# Editing a helical minibinder against a CENP-V/GFA domain protein

The target was a CENP-V/GFA domain-containing protein from Pseudomonadota, possibly a single domain of it, and the binder was a 64-residue minibinder.

Target sequence: MQGECLCGTVKLQIETNHHVAACHCAMCRQWAGGAFFALETHEKPRISGFENITHYRSSEWAERAFCQKCGTHLYYHLVDSSMYEISAGLFQHEKNLKLTLQIFTDKKAEYCDLATKTETLTEQQVLEKFGSNLI

Starting design: GEEFRRLARRAIELLREGDPKNAHEAMRIIRQMLRAAKKGDPELDRTIHVLIVAADELRREANQ

Structure prediction before any mutation:
Amino acid sequence: MQGECLCGTVKLQIETNHHVAACHCAMCRQWAGGAFFALETHEKPRISGFENITHYRSSEWAERAFCQKCGTHLYYHLVDSSMYEISAGLFQHEKNLKLTLQIFTDKKAEYCDLATKTETLTEQQVLEKFGSNLI
Amino acid sequence: GEEFRRLARRAIELLREGDPKNAHEAMRIIRQMLRAAKKGDPELDRTIHVLIVAADELRREANQ
């Protein structure tokens, strides 16, 4: 499936994923202007116009990318991995995208309630879920 | 394997305590987890990702 930034300079090709997750953590809200709605991938996207992407190292292990020409926010990348959280808004021609998960919902802004019923996980529930899977 | 699981349990323990003083140690352990992780395992990558999000939130609180 293929998406692009607002000005069309950056284009991304990813494996099909119709499951949108919303992250309500404070960094995502500060960066995206609201919950960050993303498609998780485990392969590096194929990118056209890569030289027009600015990467901001938001932590020691993660970077956030945006188009330097139009400011469109593109993805979060766990560095040294193939894991990307790619902005769902880039895929304007996809008709089957569905919000299925919200995470860090205890950090959600008071002004933001999403109408779609989904699985929700607070920070503690995220930690418990992944802790149980590792034991 | 076993080292990865041990590190993950320790990082989760620190993050569940919620004490901003734990942020530096949690990040150190996550660094070790990334070095120990098998590439291309979606479940491990997702585990590391959510731990990093929690650690970054905790680090941000420590700086306030």
């Amino acid at each position: 499936m293929q998406g692009e930034c607002l000005c069309g300079t950056v284009k991304l090709q990813i494996e099909t994923n119709h499951h949108v997750a919303a992250c309500h953590c404070a960094m995502c809200r500060q960066w995206a202007g609201g919950a960050f709605f993303a498609l998780e991938t485990h392969e590096k996207p194929r990118i056209s116009g890569f030289e027009n992407i600015t990467h901001y190292r938001s932590s020691e292990w993660a970077e956030r990318a945006f188009c330097q020409k139009c400011g469109t926010h593109l993805y979060y990348h766990l560095v040294d991995s193939s894991m990307y959280e790619i902005s769902a808004g880039l895929f304007q021609h996809e008709k089957n995208l569905k919000l299925t998960l919200q995470i860090f919902t205890d950090k959600k802004a008071e002004y933001c309630d999403l109408a779609t019923k989904t699985e929700t996980l607070t920070e503690q529930q995220v930690l418990e879920k992944f802790g149980s899977n590792l034991i | 394997g076993e080292e990865f699981r041990r590190l993950a349990r320790r990082a989760i323990e620190l993050l569940r305590e919620g004490d901003p003083k734990n942020a530096h140690e949690a990040m150190r352990i996550i660094r070790q987890m990334l070095r120990a992780a098998k590439k291309g395992d979606p479940e491990l990558d997702r585990t590391i990702h959510v731990l990093i999000v929690a650690a970054d939130e905790l680090r941000r609180e420590a700086n306030q």

The site spanned a target helix running from Glu123 to Ser132, strand residues including Tyr76 and Met83, and loops bearing Cys25, Trp61, Phe104 and Leu134. The binder's third helix made most of the initial contacts, with its first helix near target Leu127 and Leu134 and its second against target Trp61. All structures and effects on binding were computed rather than measured.

## 1. Leu51 to Lys and Glu57 to Gln

When Leu51 to Lys and Glu57 to Gln were introduced into the third helix, predicted binding was severely impaired. Leu51 had only grazed target Leu127, whereas Glu57 had hydrogen-bonded to the backbone of target Ala26 and Met27. The variant could not be placed reliably, leaving the cause unresolved, and the starting design stood.

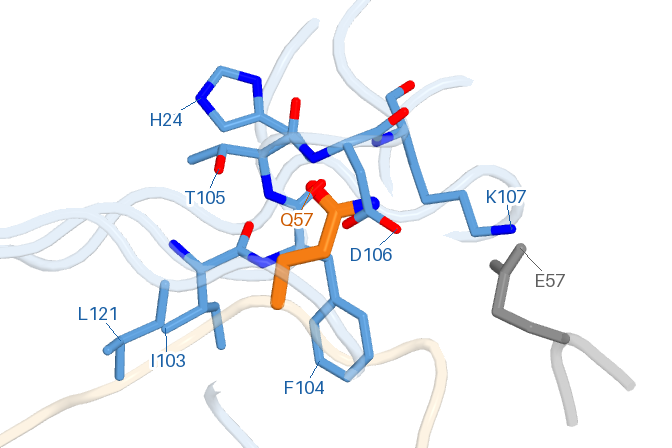
Glu57 to Gln, overlaid on the earlier pose, with the old side chain gray, the new one orange and target residues including Phe104 and Lys107 blue. These views use one predicted model apiece and draw its polar contacts as dashes; only those that persist from model to model count as bonds in the text.

## 2. Thr47 to Val and Val53 to Trp

Relative to the starting design, Thr47 to Val with Val53 to Trp was predicted to disfavor complex formation. In the third helix, Thr47 had touched target Phe130 and Leu134, and Val53 had rested against target Cys25 and Phe104. Tryptophan may have been too bulky there, but no dependable pose emerged to show this. Both edits were dropped.

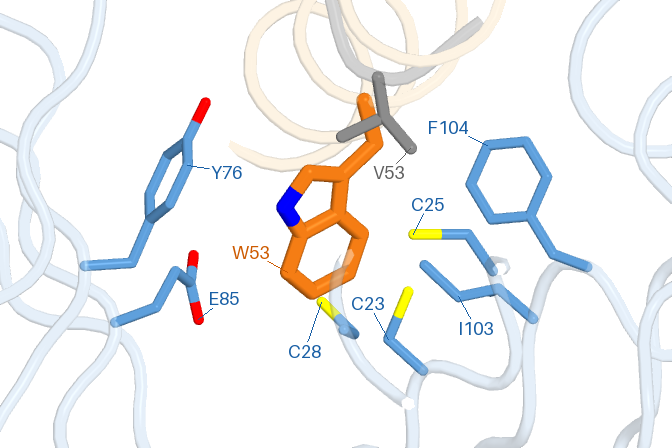
Val53 to Trp near target Cys25, Tyr76 and Phe104.

## 3. Ile12 to Tyr, Arg31 to Val and Arg46 to His

This round examined Ile12 to Tyr, Arg31 to Val and Arg46 to His, one in each helix. Modelled binding was greatly diminished. Ile12 had lain against target Gly131, while Arg31 and Arg46 had formed salt bridges with target Glu60 and Glu40, respectively. Lost charge pairing or crowding by tyrosine could have been responsible, though the variant's placement was uncertain. It was discarded.

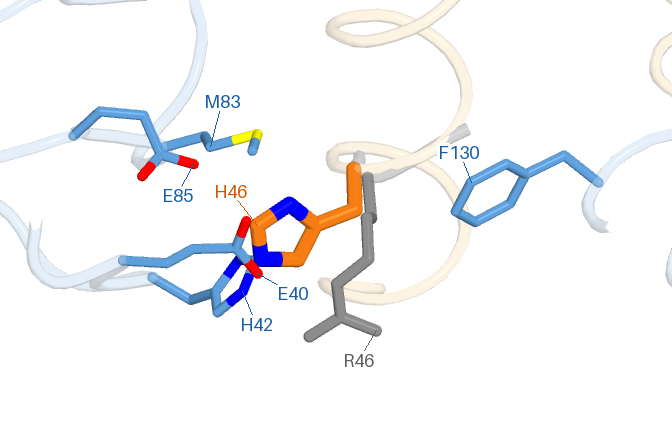
Arg46 to His, overlaid on the earlier pose, near target Glu40, His42 and Phe130.

## 4. Phe4 to Ile and Pro42 to His

The computed effect of Phe4 to Ile with Pro42 to His was about neutral. First-helix positions 4 and 8 lost contact with target Leu134, suggesting that this packing was dispensable. In the third helix, the new histidine met target His42 as the proline had. Neither edit was kept.

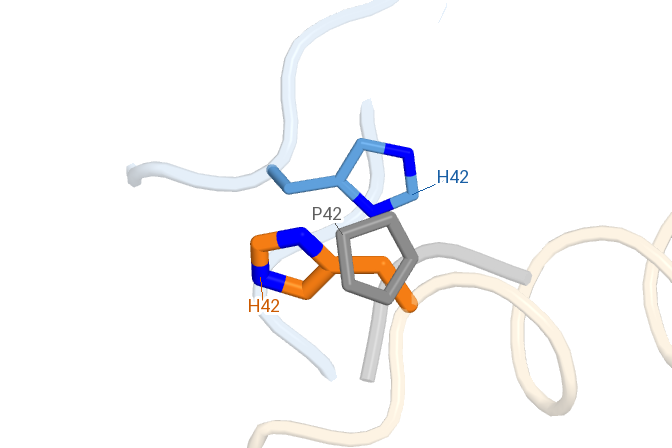
Binder Pro42 to His beside the target's own His42.

## 5. His49 to Tyr

Incorporating His49 to Tyr was predicted to boost affinity. The tyrosine, in the third helix, preserved the histidine's contacts with target Tyr76 and Met83 and also reached target Glu85. Its larger ring probably covered these strands more fully. This became the best design so far.

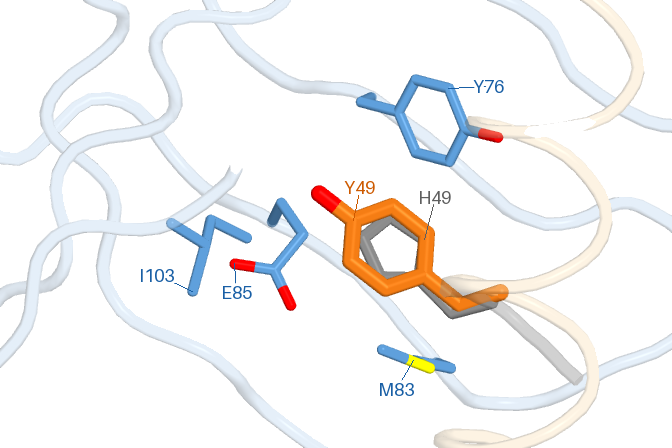
His49 to Tyr among target Tyr76, Met83, Glu85 and Ile103.

## 6. Leu15 to Ile and Arg60 to Val

Modelling suggested that Leu15 to Ile with Arg60 to Val hardly affected recognition of the target. First-helix position 15 still touched target Leu127, although binder Arg16 no longer did. Near the end of the third helix, Val60 stayed against target Met27 but lacked the arginine's hydrogen bond to target Gln30, which thus appeared nonessential. The pair was set aside.

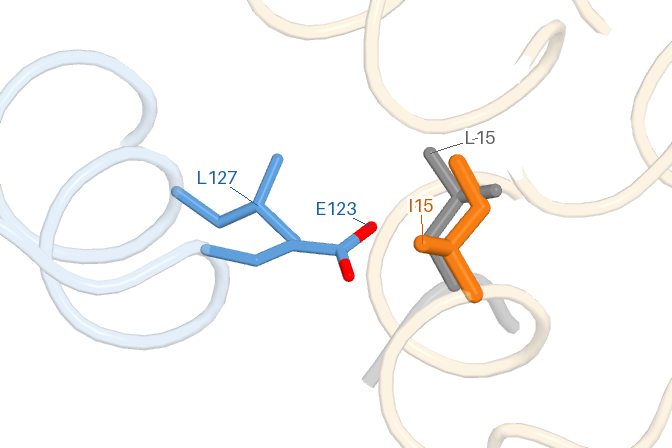
Leu15 to Ile near target Glu123 and Leu127.

## 7. Leu34 to Lys and Ala54 to Ser

With Leu34 to Lys and Ala54 to Ser, the computed verdict was improved binding. In the second helix, Lys34 retained the leucine's contact with target Trp61 and added a hydrogen bond to the backbone of target Val79. In the third, Ser54 hydrogen-bonded to target Glu123, which alanine had simply touched. Either bond might have helped, and both edits were carried forward.

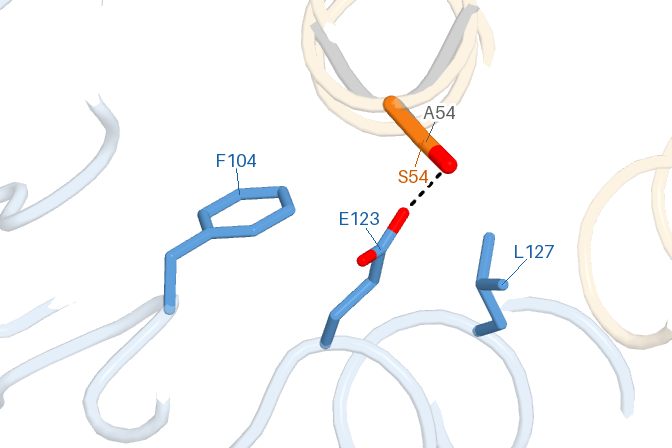
Ala54 to Ser near target Phe104, Glu123 and Leu127.

## 8. Ile52 to Val

Relative to the best design so far, Ile52 to Val was predicted to favor complex formation. Both side chains lay against target Trp61 from the third helix, so the contacts did not explain the advantage of the smaller one. The edit was retained.

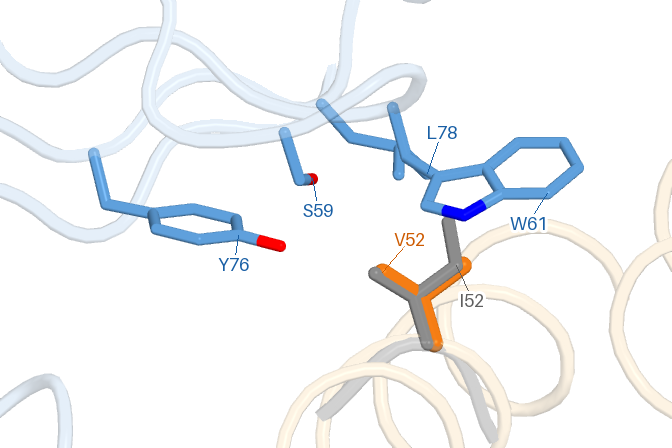
Ile52 to Val among target Ser59, Trp61, Tyr76 and Leu78.

## 9. Lys34 to Val

Here Lys34 to Val was examined. Modelled binding was essentially unaffected. Valine gave up the hydrogen bond to target Val79 and only brushed target Trp61, while binder Ser54 lost its packing against target Glu123. This tolerance hinted that the serine's hydrogen bond had mattered more than the lysine's in round 7. Lys34 remained.

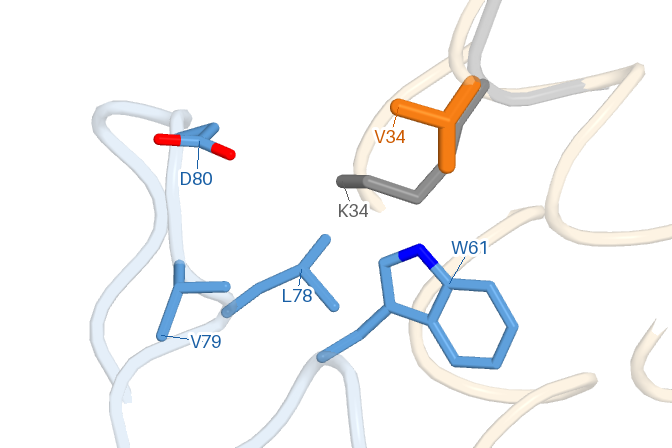
Lys34 to Val near target Trp61, Leu78 and Val79.

## 10. Arg5 to Thr

The predicted effect of Arg5 to Thr was roughly neutral. Threonine met target Leu134 from the first helix just as arginine had, so this contact apparently required neither length nor positive charge. The edit was not adopted.

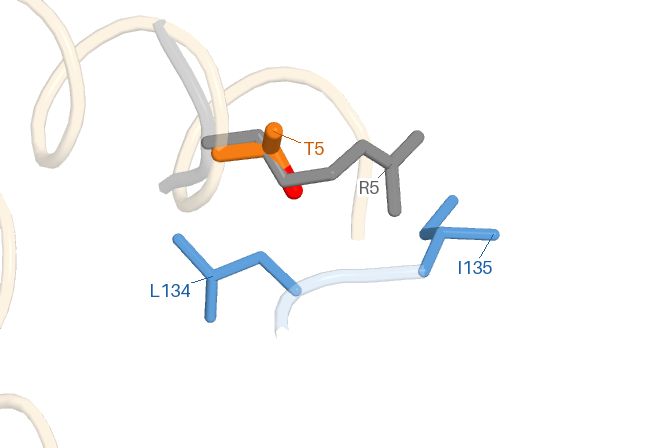
Arg5 to Thr beside target Leu134 and Ile135.

## 11. Arg5 to Phe and Ser54 to Tyr

Incorporating Arg5 to Phe and Ser54 to Tyr reduced the expected affinity. Phe5 maintained contact with target Leu134. Tyr54 leaned on target Glu123 and Leu127 but lacked the serine's hydrogen bond, and binder Arg9 and Leu15 lost their respective contacts with target Ile135 and Leu127. Aromatic bulk at either position may have displaced the first helix. Both edits were rejected.

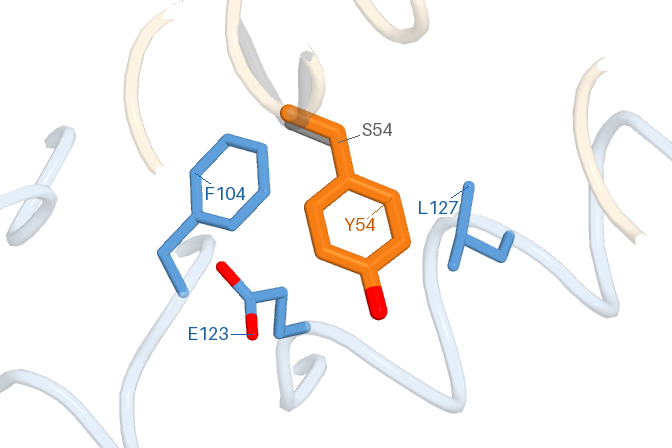
Ser54 to Tyr near target Phe104, Glu123 and Leu127.

## 12. Ile12 to Val and Arg16 to Ile

Modelling suggested that Ile12 to Val with Arg16 to Ile, both in the first helix, enhanced recognition. Val12 kept contact with target Gly131 and added Leu127. Position 16 traded a salt bridge with target Glu128 and a backbone hydrogen bond with target Gln124 for packing against both, still touching Leu127. Binder Thr47 and Ser54 also gained contacts with this target helix. Compact nonpolar side chains may have let the helices fit more closely, and both edits were kept.

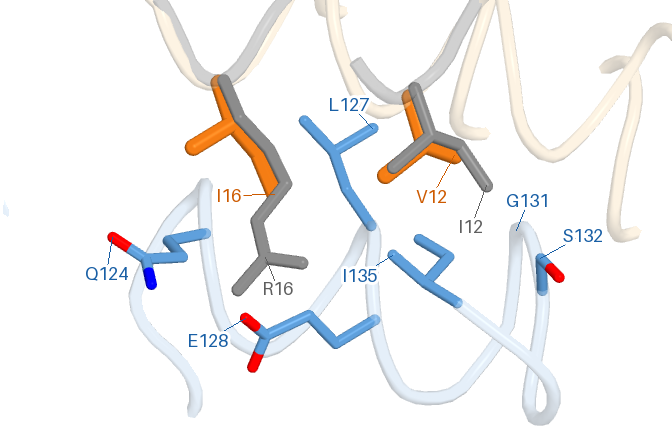
Arg16 to Ile and Ile12 to Val along target Gln124, Leu127, Glu128 and Gly131.

## 13. Lys39 to Pro

When Lys39 to Pro was introduced, predicted binding showed little change. Neither residue made lasting contact with the target from this binder loop, which probably explained the result. Lys39 stayed.

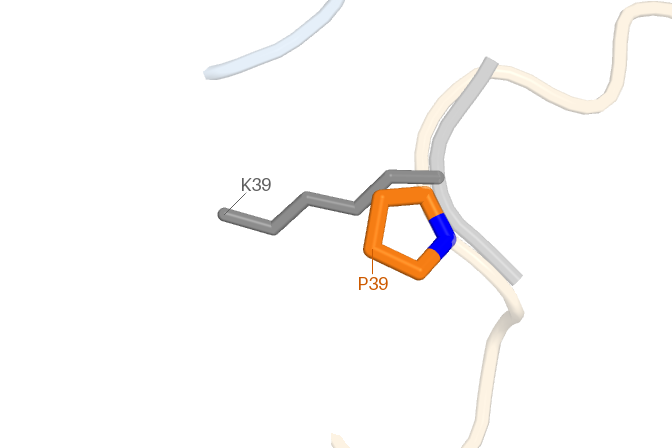
Lys39 to Pro, with no target residue close enough to be drawn.

## 14. Asp45 to Gln and Thr47 to Ala

Relative to the best design so far, Asp45 to Gln with Thr47 to Ala left modelled complex formation much the same. In the third helix, position 45 remained against target Met83. Ala47 touched target Leu134, replacing the threonine's contact with target Gly131 and hydrogen bond to the Phe130 backbone. Binder Val50 reached target Leu127, while binder Arg46 lost a hydrogen bond to target His42. Gains and losses may have balanced, and the variant was not taken forward.

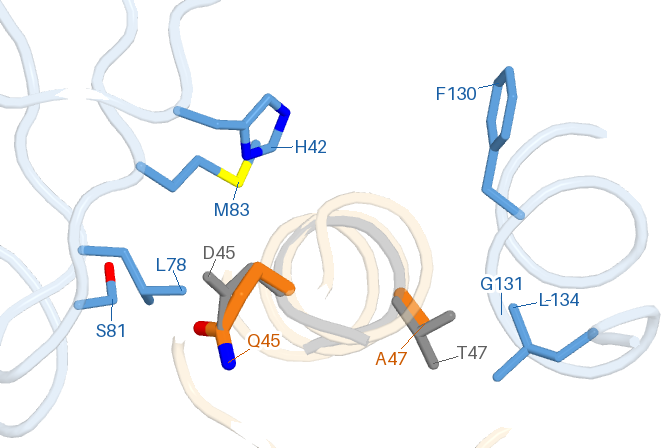
Asp45 to Gln and Thr47 to Ala near target Met83, Phe130 and Leu134.

## 15. Ile30 to Gly

This round examined Ile30 to Gly. Computed binding was diminished. Isoleucine had rested on target Trp61, which glycine scarcely reached. Removing the side chain probably cost hydrophobic packing and may also have loosened the second helix. Ile30 was retained.

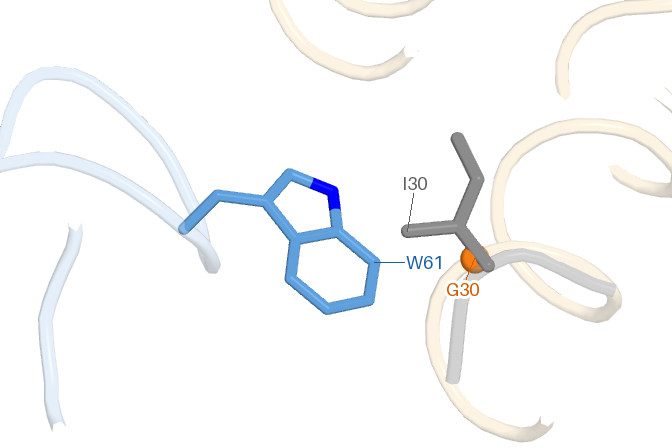
Ile30 to Gly beside target Trp61.

## 16. Thr47 to Ala, Asp56 to Gly and Glu57 to Met

The predicted effect of combining Thr47 to Ala, Asp56 to Gly and Glu57 to Met was positive. Ala47 again exchanged the threonine's contacts for target Leu134. Gly56 lost the aspartate's hydrogen bond to target Ser59 and nearly all its packing against target Met27 and Trp61. Met57 replaced the glutamate's backbone hydrogen bonds with broad contact across target Cys25, Ala26, Met27, Phe104 and Lys107.

Elsewhere, binder Arg9 reached target Ser132, binder Arg46 reached target Met83, and binder Lys34 left target Trp61. Flexible methionine plausibly suited its largely nonpolar surroundings, but no variant isolated its contribution. All three edits were kept.

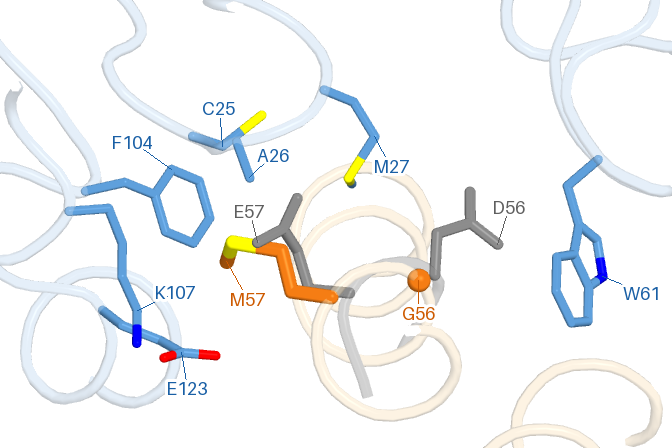
Glu57 to Met and Asp56 to Gly near target Cys25, Ala26, Met27, Phe104 and Lys107.

## The final design

Round 16 produced the best design overall, predicted to bind far better than the start. It carried Val12, Ile16, Lys34, Ala47, Tyr49, Val52, Ser54, Gly56 and Met57.

Final sequence: GEEFRRLARRAVELLIEGDPKNAHEAMRIIRQMKRAAKKGDPELDRAIYVLVVSAGMLRREANQ

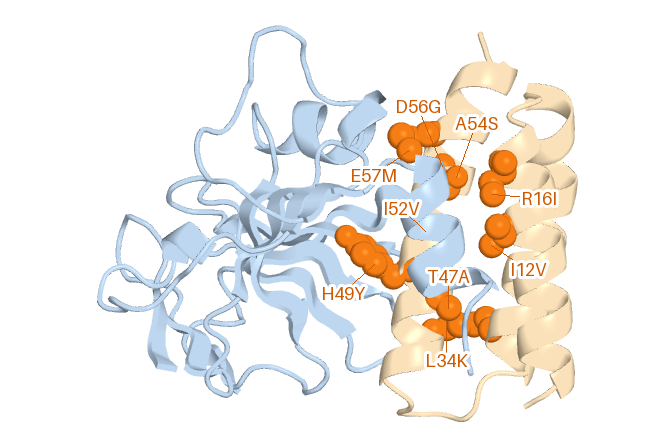
The final complex, with the target pale blue, the binder pale orange and side chains that differ from the start as orange spheres.

## What the predictions favored

The predictions favored an interface built around the binder's third helix. The clearest preferences, each tested alone, were tyrosine at 49 over target Tyr76, Met83 and Glu85, and valine at 52 and isoleucine at 30 against target Trp61. Combined edits supported compact nonpolar residues at 12 and 16 near target Leu127, a small hydrogen-bond donor at 54 facing target Glu123, and methionine at 57 near target Phe104, accompanied by Ala47 and Gly56. Binder positions 4, 5, 15, 34, 39, 42, 45 and 60 each tolerated a substitution.

The predictions argued against glycine at 30. With less certainty, because these edits came in groups, they also discouraged large aromatics at 12, 53 and 54, lysine at 51, and removal of the arginines at 31 and 46 that paired with target Glu60 and Glu40.